Client: The target is a peroxiredoxin family protein from Cytophagales, possibly a single domain of it: MLADKRKITIHRRGQANVDGQTIQLSELKGKYTLIEFWASWCGPCRAFNPELVELYNDQGFEILGVSLDSNKEKWEKAIEKDGLTWPNVSDLKGDNNEAAMIYGVRDIPDNFLIDENGIIIDRFIRGEKLQMRLKQLFNEKDGL

The starting minibinder is: RLEVPLSPDMTGREAVEAIVAEFIRKYPELREEGEKLLRDFEEYGIDLDEFNASQLRNRIRYLERVVEENQ

Modelled complex:
């Protein structure tokens, strides 16, 4: 468990989507954002994608995919095959992805759940834990 | 740590299989996690023969994290 929470600040440079458009984290305006580090060649990442798609369609949170691919064609094909409709970016530098290095991502899958102020509130959260966490967070938003 | 005897003559498939075999040998209680890694490559059409050294090291680090999370 981290001793101190870190604020994510990738806003200055961003990375490009498959169409070459630069997307910065600050452009995502949701209450909660999941930053998902993955790659087309990462089997466990791919196995997680269908669950993310289902949750994304059911919940009002944002996702930013950050790919450790170095081959654009394989990255694009994996996005299409897995049905990933959220913003997806990469600098195509593989393990040397600059975002991955900044946030200390040494292997994938990995992710960070951040709040609207950019504060990391969970790390490497998936499956039932992610589903329950999102329900809790949105229940708090509803003011119950 | 996983210390896997890899050689330059190995295909990417042979290297990944060697990595998983050593993982299972050292941590037999995590056999399913290692076998699932191999199954995922087939399920998602990942061409193991195109794996490079960086991708292999990433997979080794991943399996080491699986060990840490289960200890």
């Amino acid at each position: 468990m981290l001793a101190d929470k870190r604020k994510i600040t990738i806003h200055r440079r961003g990375q490009a989507n498959v169409d070459g458009q630069t997307i910065q984290l600050s452009e995502l305006k949701g209450k909660y954002t999941l930053i998902e580090f993955w790659a087309s060649w990462c089997g466990p990442c791919r196995a997680f994608n269908p669950e993310l798609v289902e949750l994304y369609n059911d919940q009002g949170f944002e996702i930013l995919g950050v790919s450790l691919d170095s081959n654009k064609e394989k990255w694009e094909k994996a996005i299409e095959k897995d049905g990933l409709t959220w913003p997806n970016v990469s600098d195509l530098k593989g393990d040397n992805n600059e975002a991955a290095m900044i946030y200390g991502v040494r292997d994938i899958p990995d992710n960070f759940l951040i709040d609207e102020n950019g504060i990391i509130i969970d790390r490497f959260i998936r499956g039932e834990k992610l589903q329950m966490r999102l329900k809790q967070l949105f229940n708090e938003k509803d003011g119950l | 740590r996983l210390e896997v005897p890899l050689s330059p003559d190995m295909t990417g498939r042979e290297a990944v299989e060697a990595i998983v075999a050593e993982f299972i040998r050292k941590y037999p209680e995590l056999r399913e996690e290692g076998e699932k890694l191999l199954r995922d490559f087939e399920e998602y059409g990942i061409d193991l023969d195109e794996f490079n050294a960086s991708q292999l090291r990433n997979r080794i680090r991943y399996l080491e994290r699986v060990v840490e999370e289960n200890q």

Consultant: All the structures and binding effects discussed here come from computer prediction rather than laboratory measurement.

Client: The binder's Ile46, in a loop, rests against the target's Trp41. Is the Ile46→Val variant predicted to hold on more tightly?

Consultant: Seemingly not; its grip loosens sharply, and the complex has no reliable modelled arrangement. Valine is only one carbon smaller, so that extra reach toward the tryptophan may matter.

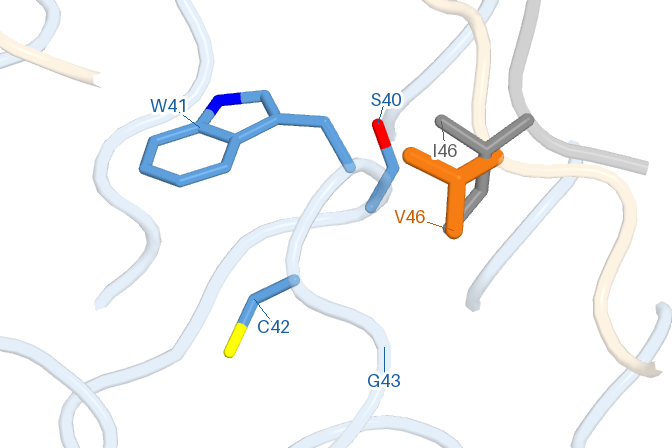
Ile46→Val beside the target's Trp41 and Gly43, with the old side chain gray, the new one orange and target residues blue. Each close-up shows one of several predicted models, with close polar atoms joined by dashes; the text follows the consensus of the predictions, so the two can differ.

Client: Is the binder expected to be worse with Ile46→Phe, at that same contact with Trp41?

Consultant: Yes, much worse, and again its placement is uncertain. Phenylalanine is hydrophobic too, but its flat, bulky ring may not fit where branched isoleucine does.

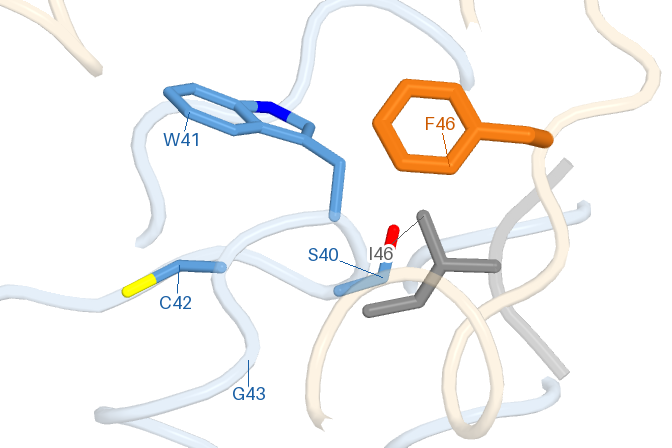
Ile46→Phe, laid onto the earlier design's pose, near the target's Trp41 and Gly43.

Client: In what direction, if any, would Ile46→Thr move predicted binding?

Consultant: Steeply downward, with no dependable binding geometry. Threonine keeps the branching but is shorter and carries a hydroxyl, probably a poor partner for the target's aromatic ring.

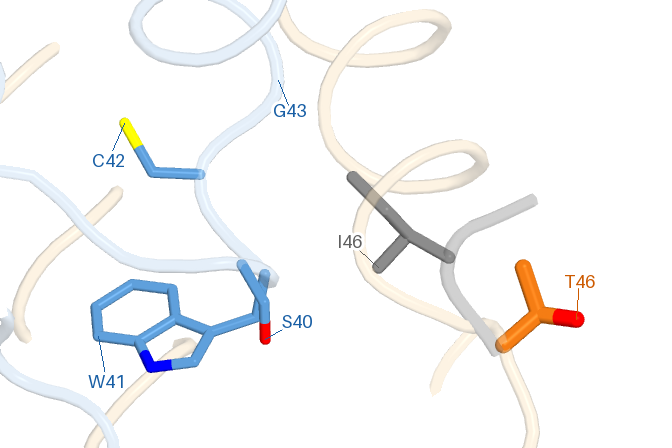
Ile46→Thr, laid onto the earlier design's pose, near the target's Trp41 and Gly43.

Client: Glu43, in the binder's second helix, makes no lasting contact with the target. Does Glu43→Lys improve predicted binding?

Consultant: Yes, and this variant becomes the working design. Lys43 makes no lasting contact either, so the interface doesn't explain the gain. Reversing the charge might help through longer-range electrostatics or the helix's own stability.

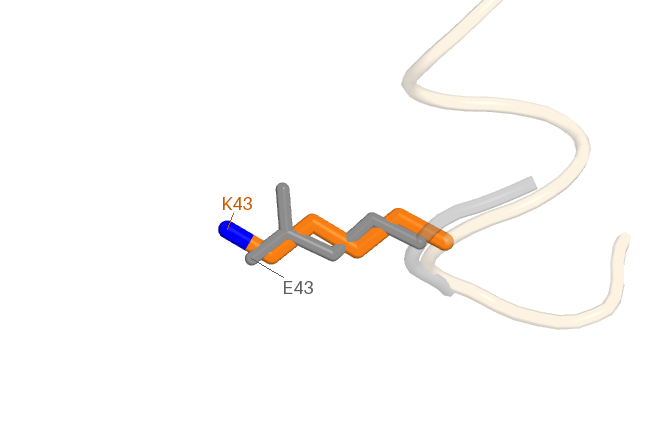
Glu43→Lys, with no target residue close enough to be drawn.

Client: The binder's loop residue Asp47 just grazes the target's Lys74. How does Asp47→His affect the computed favourability of binding?

Consultant: It drops heavily, and the binder can't be placed with confidence. The aspartate may offer a useful negative charge near the lysine, or help shape the loop that carries Ile46.

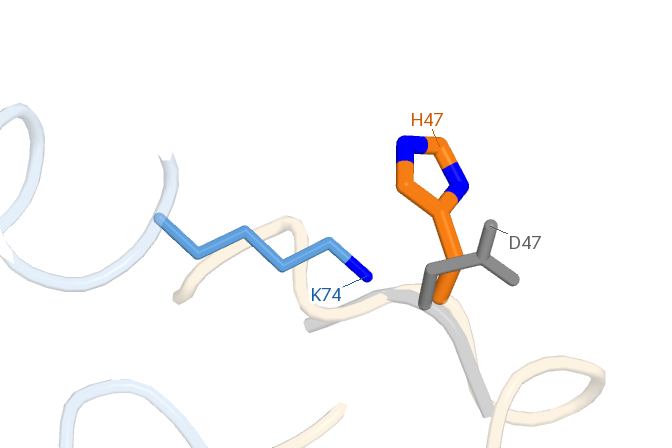
Asp47→His, laid onto the earlier design's pose, near the target's Lys74.

Client: The binder's Phe41, in the second helix, only brushes the target's Trp41. Give me a call on Phe41→His: keep, cut, or indifferent?

Consultant: Keep; predicted binding improves, so it joins Lys43 in the working design. His41 lies against the target's Gly43 and hydrogen-bonds to the backbone of Trp41 and Gly43, which phenylalanine's ring cannot do. That plausibly explains the gain, though other contacts shift too: the binder's Tyr44 gains a hydrogen bond to the target's Arg46 backbone, while the binder's Arg59 leaves Trp41.

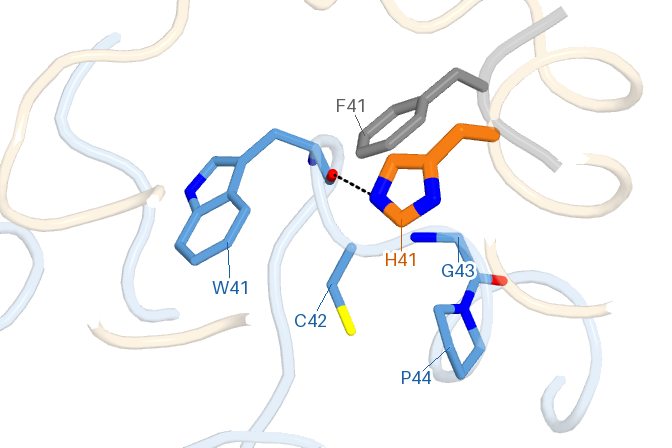
Phe41→His beside the target's Trp41, Cys42, Gly43 and Pro44.

Client: Glu50, in the binder's loop, forms a salt bridge with the target's Lys74. Should the Glu50→Asp variant hold on more tightly?

Consultant: Seemingly not; its predicted grip stays similar, and the working design keeps Glu50. Aspartate makes the same salt bridge, so either length of acid appears to serve.

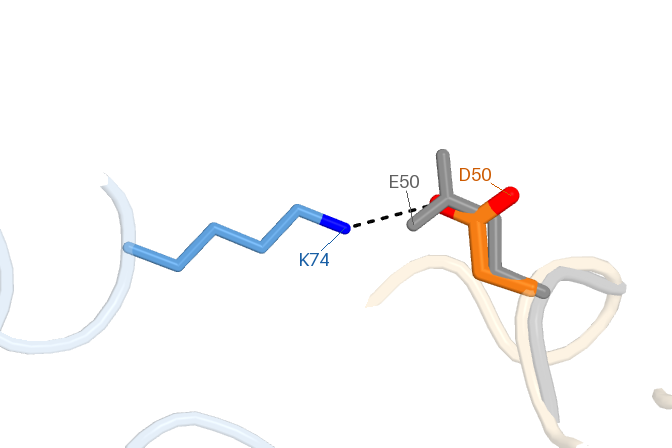
Glu50→Asp beside the target's Lys74.

Client: Leu37, in the binder's second helix, sits against the target's Pro44. Is Leu37→His predicted to bind worse than the working design?

Consultant: No, it binds better in the model and is carried forward. His37 still meets Pro44, and the binder's His41 actually loses its hydrogen bond to the Trp41 backbone, so the contacts give no clear reason. Perhaps a flat ring sits more comfortably against proline.

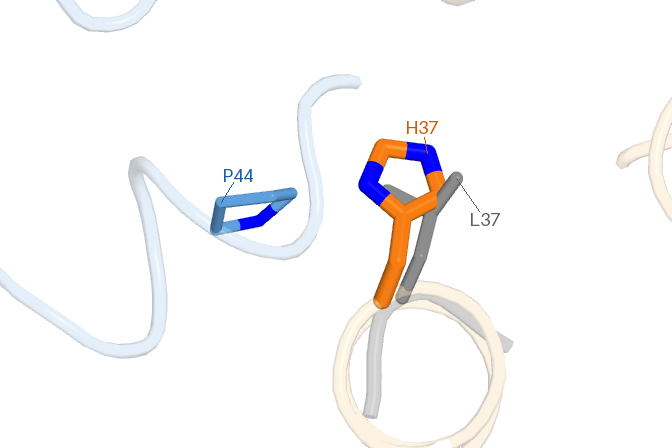
Leu37→His beside the target's Pro44.

Client: Arg59, in the binder's third helix, hydrogen-bonds to the backbone of the target's Ile108. Which way, if any, would Arg59→Leu move predicted binding?

Consultant: Far downward. Leucine is shorter, has no side-chain donor and makes no steady contact. The binder's His41 also loses its hydrogen bond to Gly43, and its Tyr62 comes away from the target's Asp107. Arginine probably acts as an anchor that positions its neighbours.

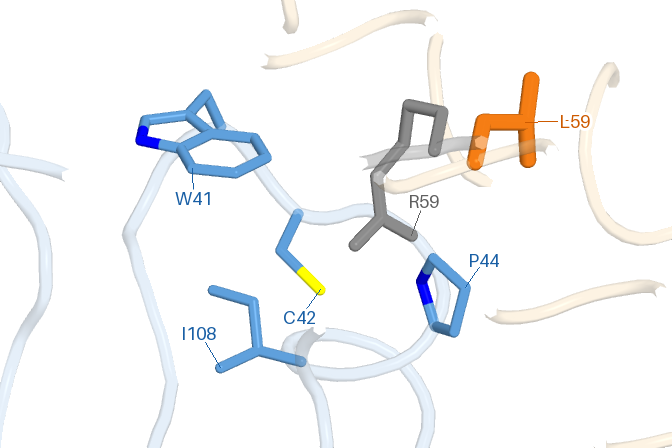
Arg59→Leu near the target's Trp41, Pro44 and Ile108.

Client: In the working design, which now has Lys43, His41 and His37, Ile46 still rests on the target's Trp41. Does Ile46→Phe improve predicted binding in this setting?

Consultant: No, it makes it much worse. The ring reaches the target's Trp41 and Gly43, but the binder's His41 loses its hold on Gly43, and Tyr44 its hydrogen bond to the Arg46 backbone. The extra bulk seems to displace more useful contacts.

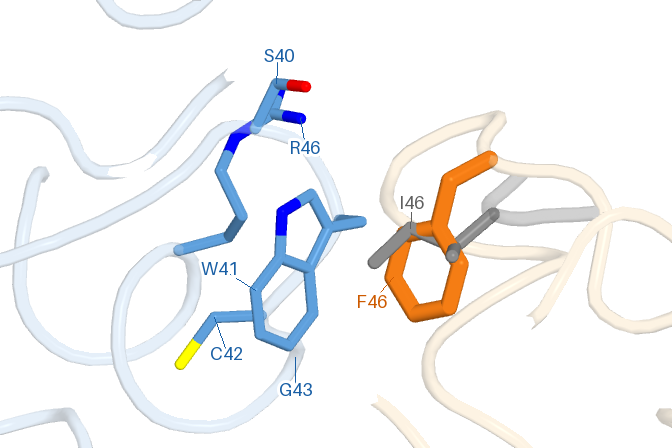
Ile46→Phe near the target's Trp41, Gly43 and Arg46.

Client: Glu69, near the end of the binder's third helix, leans on the target's Phe124. What does Glu69→Met do to the computed favourability of binding?

Consultant: It is essentially unaffected, so Glu69 stays. Methionine leans on Phe124 as well, suggesting that this contact gains little from a more hydrophobic side chain.

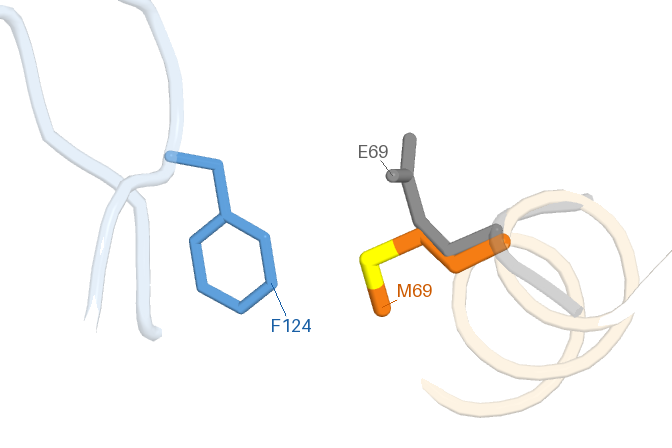
Glu69→Met beside the target's Phe124.

Client: Lys36, in the binder's second helix, is only just in touch with the target's Ala47. Keep, cut, or indifferent on Lys36→Glu?

Consultant: Cut; predicted binding worsens greatly. Glu36 has no steady contact, and the rest of the helix engages differently. His41 loses the target's Gly43, Tyr44 moves its hydrogen bond from the target's Arg46 backbone to that of Ala47, and the backbone of Lys43 bonds to the target's Lys81. The charge reversal may shift how this helix sits.

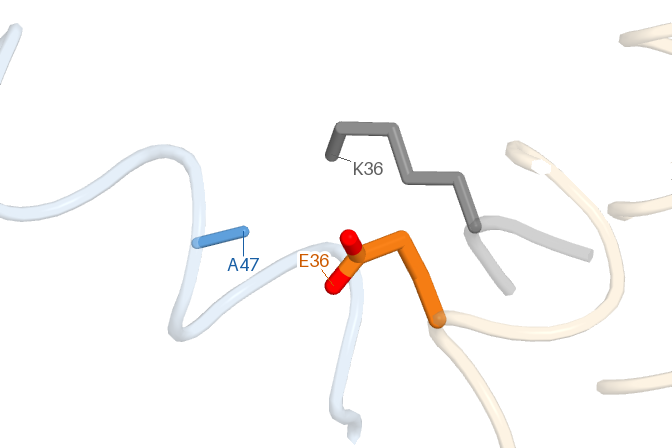
Lys36→Glu near the target's Ala47.

Client: Arg61, in the binder's third helix, lies against the target's Arg106 and Asp107. It hydrogen-bonds to the Arg106 backbone, with the positive charges close together. Is Arg61→Asn expected to grip more tightly?

Consultant: Seemingly not; the grip stays similar, and Arg61 remains. Asparagine keeps the hydrogen bond and the Asp107 contact. Relief from charge repulsion may be small, or offset by lost packing against Arg106.

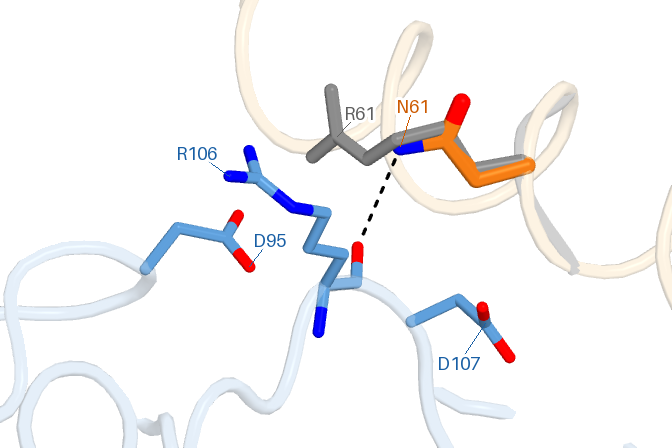
Arg61→Asn near the target's Asp95, Arg106 and Asp107.

Client: The binder's His41 lies against the target's Gly43 and hydrogen-bonds to its backbone. Is the binder predicted to be worse after His41→Tyr?

Consultant: Yes, it binds worse in the model, so His41 stays. Tyrosine still covers Gly43, and the binder's Arg59 regains contact with Trp41, but the backbone hydrogen bond is gone. Tyrosine's hydroxyl probably sits too far out to replace histidine's nitrogen.

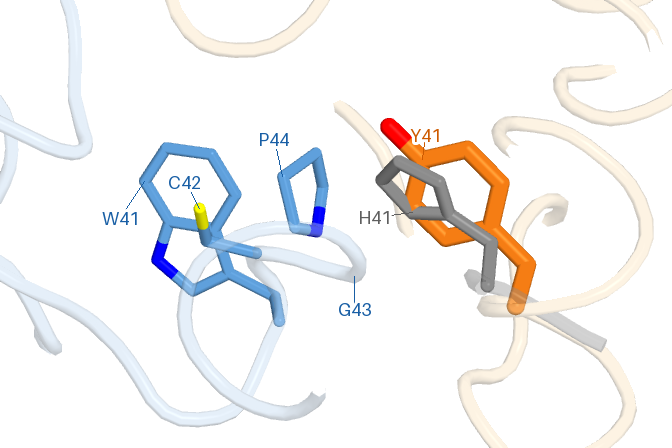
His41→Tyr beside the target's Trp41, Gly43 and Pro44.

Client: And where would His41→Met, at that same contact with Gly43, move predicted binding?

Consultant: Downward, by a large margin. Methionine merely skims the target's Trp41 and Gly43, giving up both the hydrogen bond and the close packing. Taken with phenylalanine and tyrosine, this suggests the site prefers a compact polar ring.

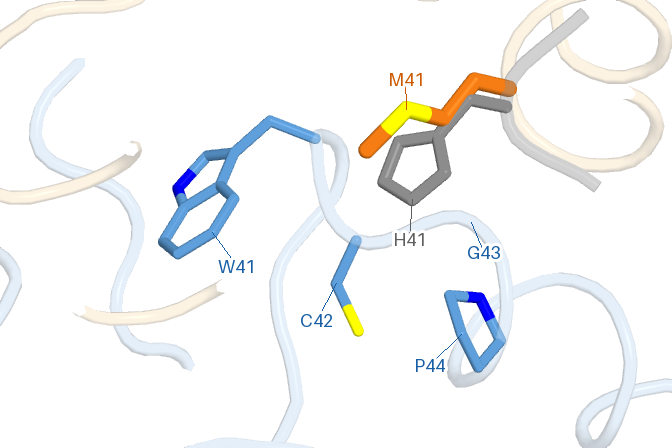
His41→Met beside the target's Trp41, Gly43 and Pro44.

Client: Arg65, in the binder's third helix, forms salt bridges with the target's Asp107 and Asp110, touches Phe124 and sits near the like-charged Arg123. Does Arg65→Tyr improve predicted binding?

Consultant: No, it makes it far worse. Tyrosine keeps the Phe124 contact but cannot form salt bridges. Pairing with the aspartates evidently outweighs any repulsion from Arg123.

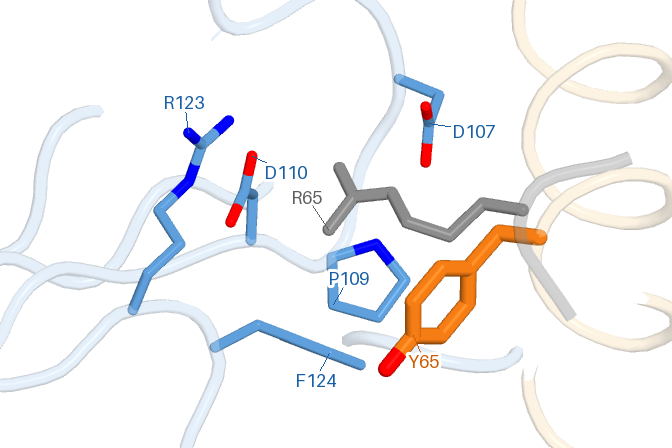
Arg65→Tyr near the target's Asp107, Asp110, Arg123 and Phe124.

Client: Returning to the binder's Ile46 and its contact with Trp41, how is the computed favourability of binding affected by Ile46→Ala?

Consultant: It goes down sharply. Alanine has no steady contact with the target, and the binder's Phe51 also leaves Trp41, while His41 and Arg59 lose their hydrogen bonds to the target's backbone. Isoleucine appears to support a whole cluster of contacts, which neither the smaller side chains nor phenylalanine can match.

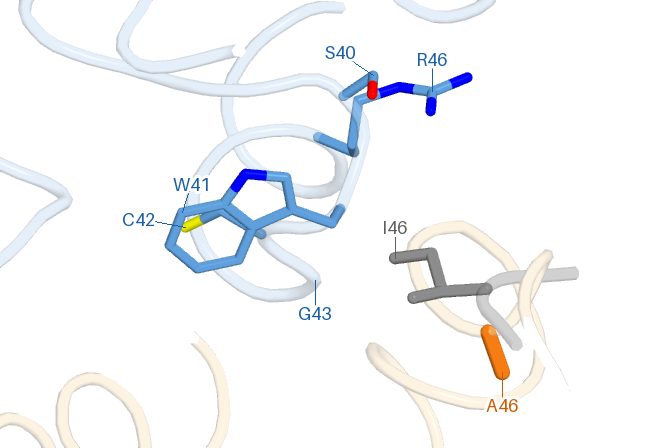
Ile46→Ala near the target's Trp41, Gly43 and Arg46.

Client: Asp40, in the binder's second helix, sits against the target's Gly43. What is your call on Asp40→Asn?

Consultant: Cut; predicted binding is much worse. Asparagine still meets Gly43 and adds the target's Ala47, so the contacts don't account for the loss. The negative charge may matter, since Gly43 lies at the start of a target helix, where acidic groups are often favoured.

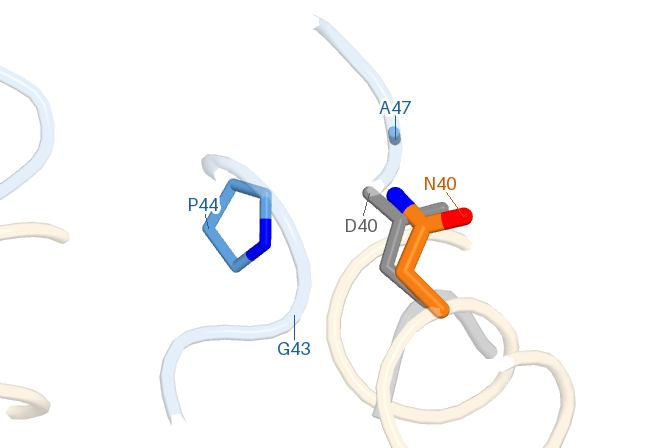
Asp40→Asn near the target's Gly43, Pro44 and Ala47.

Client: The binder's Arg61 still touches the target's Arg106 and Asp107 and bonds to the Arg106 backbone. Would the Arg61→Met variant be predicted to hold on more tightly?

Consultant: Seemingly not; its grip is about the same, and the working design is unchanged. Methionine keeps the packing while shedding both the hydrogen bond and the charge repulsion. Together with asparagine, it suggests a tolerant position.

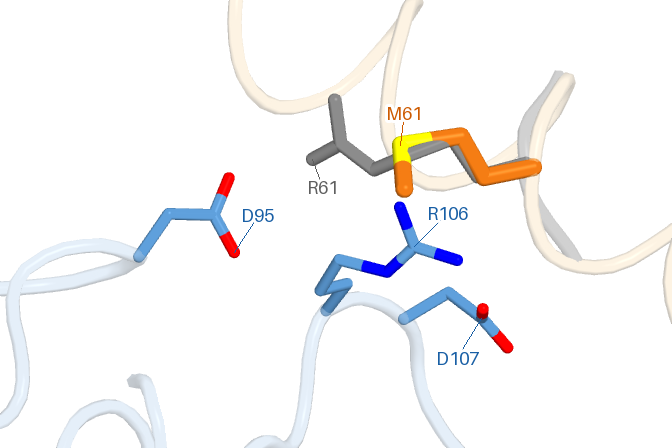
Arg61→Met near the target's Asp95, Arg106 and Asp107.

Client: Which design comes out best overall?

Consultant: The one carrying Glu43→Lys, Phe41→His and Leu37→His. It is predicted to bind far better than the starting design, with a confidently modelled interface. Its sequence is: RLEVPLSPDMTGREAVEAIVAEFIRKYPELREEGEKHLRDHEKYGIDLDEFNASQLRNRIRYLERVVEENQ

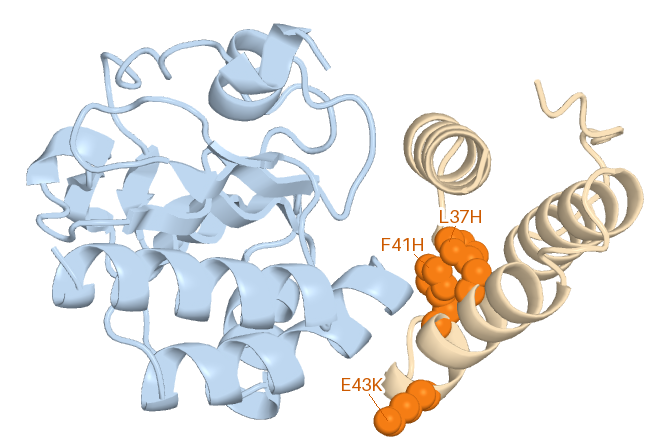
The final complex, with the target pale blue, the binder pale orange and the side chains that differ from the start as orange spheres.

Client: What does this target want from a binder?

Consultant: The predictions favour a close fit around the target's Trp41, Gly43 and Pro44. On the binder, that means isoleucine at 46 against the tryptophan, histidine at 41 bonding to the Gly43 backbone, histidine at 37 against the proline, and aspartate at 40.

They also favour arginine at binder position 59, reaching the target's Ile108 backbone, and at 65, pairing with Asp107 and Asp110. Either acid serves at binder position 50, opposite the target's Lys74, while positions 61 and 69 accept the alternatives tried without gain. The binder's Tyr44, Phe51, Ser54, Gln55, Asn58 and Tyr62 also line the interface, but they are never replaced, so their preferences are unknown.

The predictions argue against resizing Ile46, giving up the hydrogen bonds of His41 or Arg59, or removing the charge of Asp40 or Arg65. Binder residues with little or no target contact also deserve care: the models prefer lysine to glutamate at both 36 and 43, and aspartate to histidine at 47.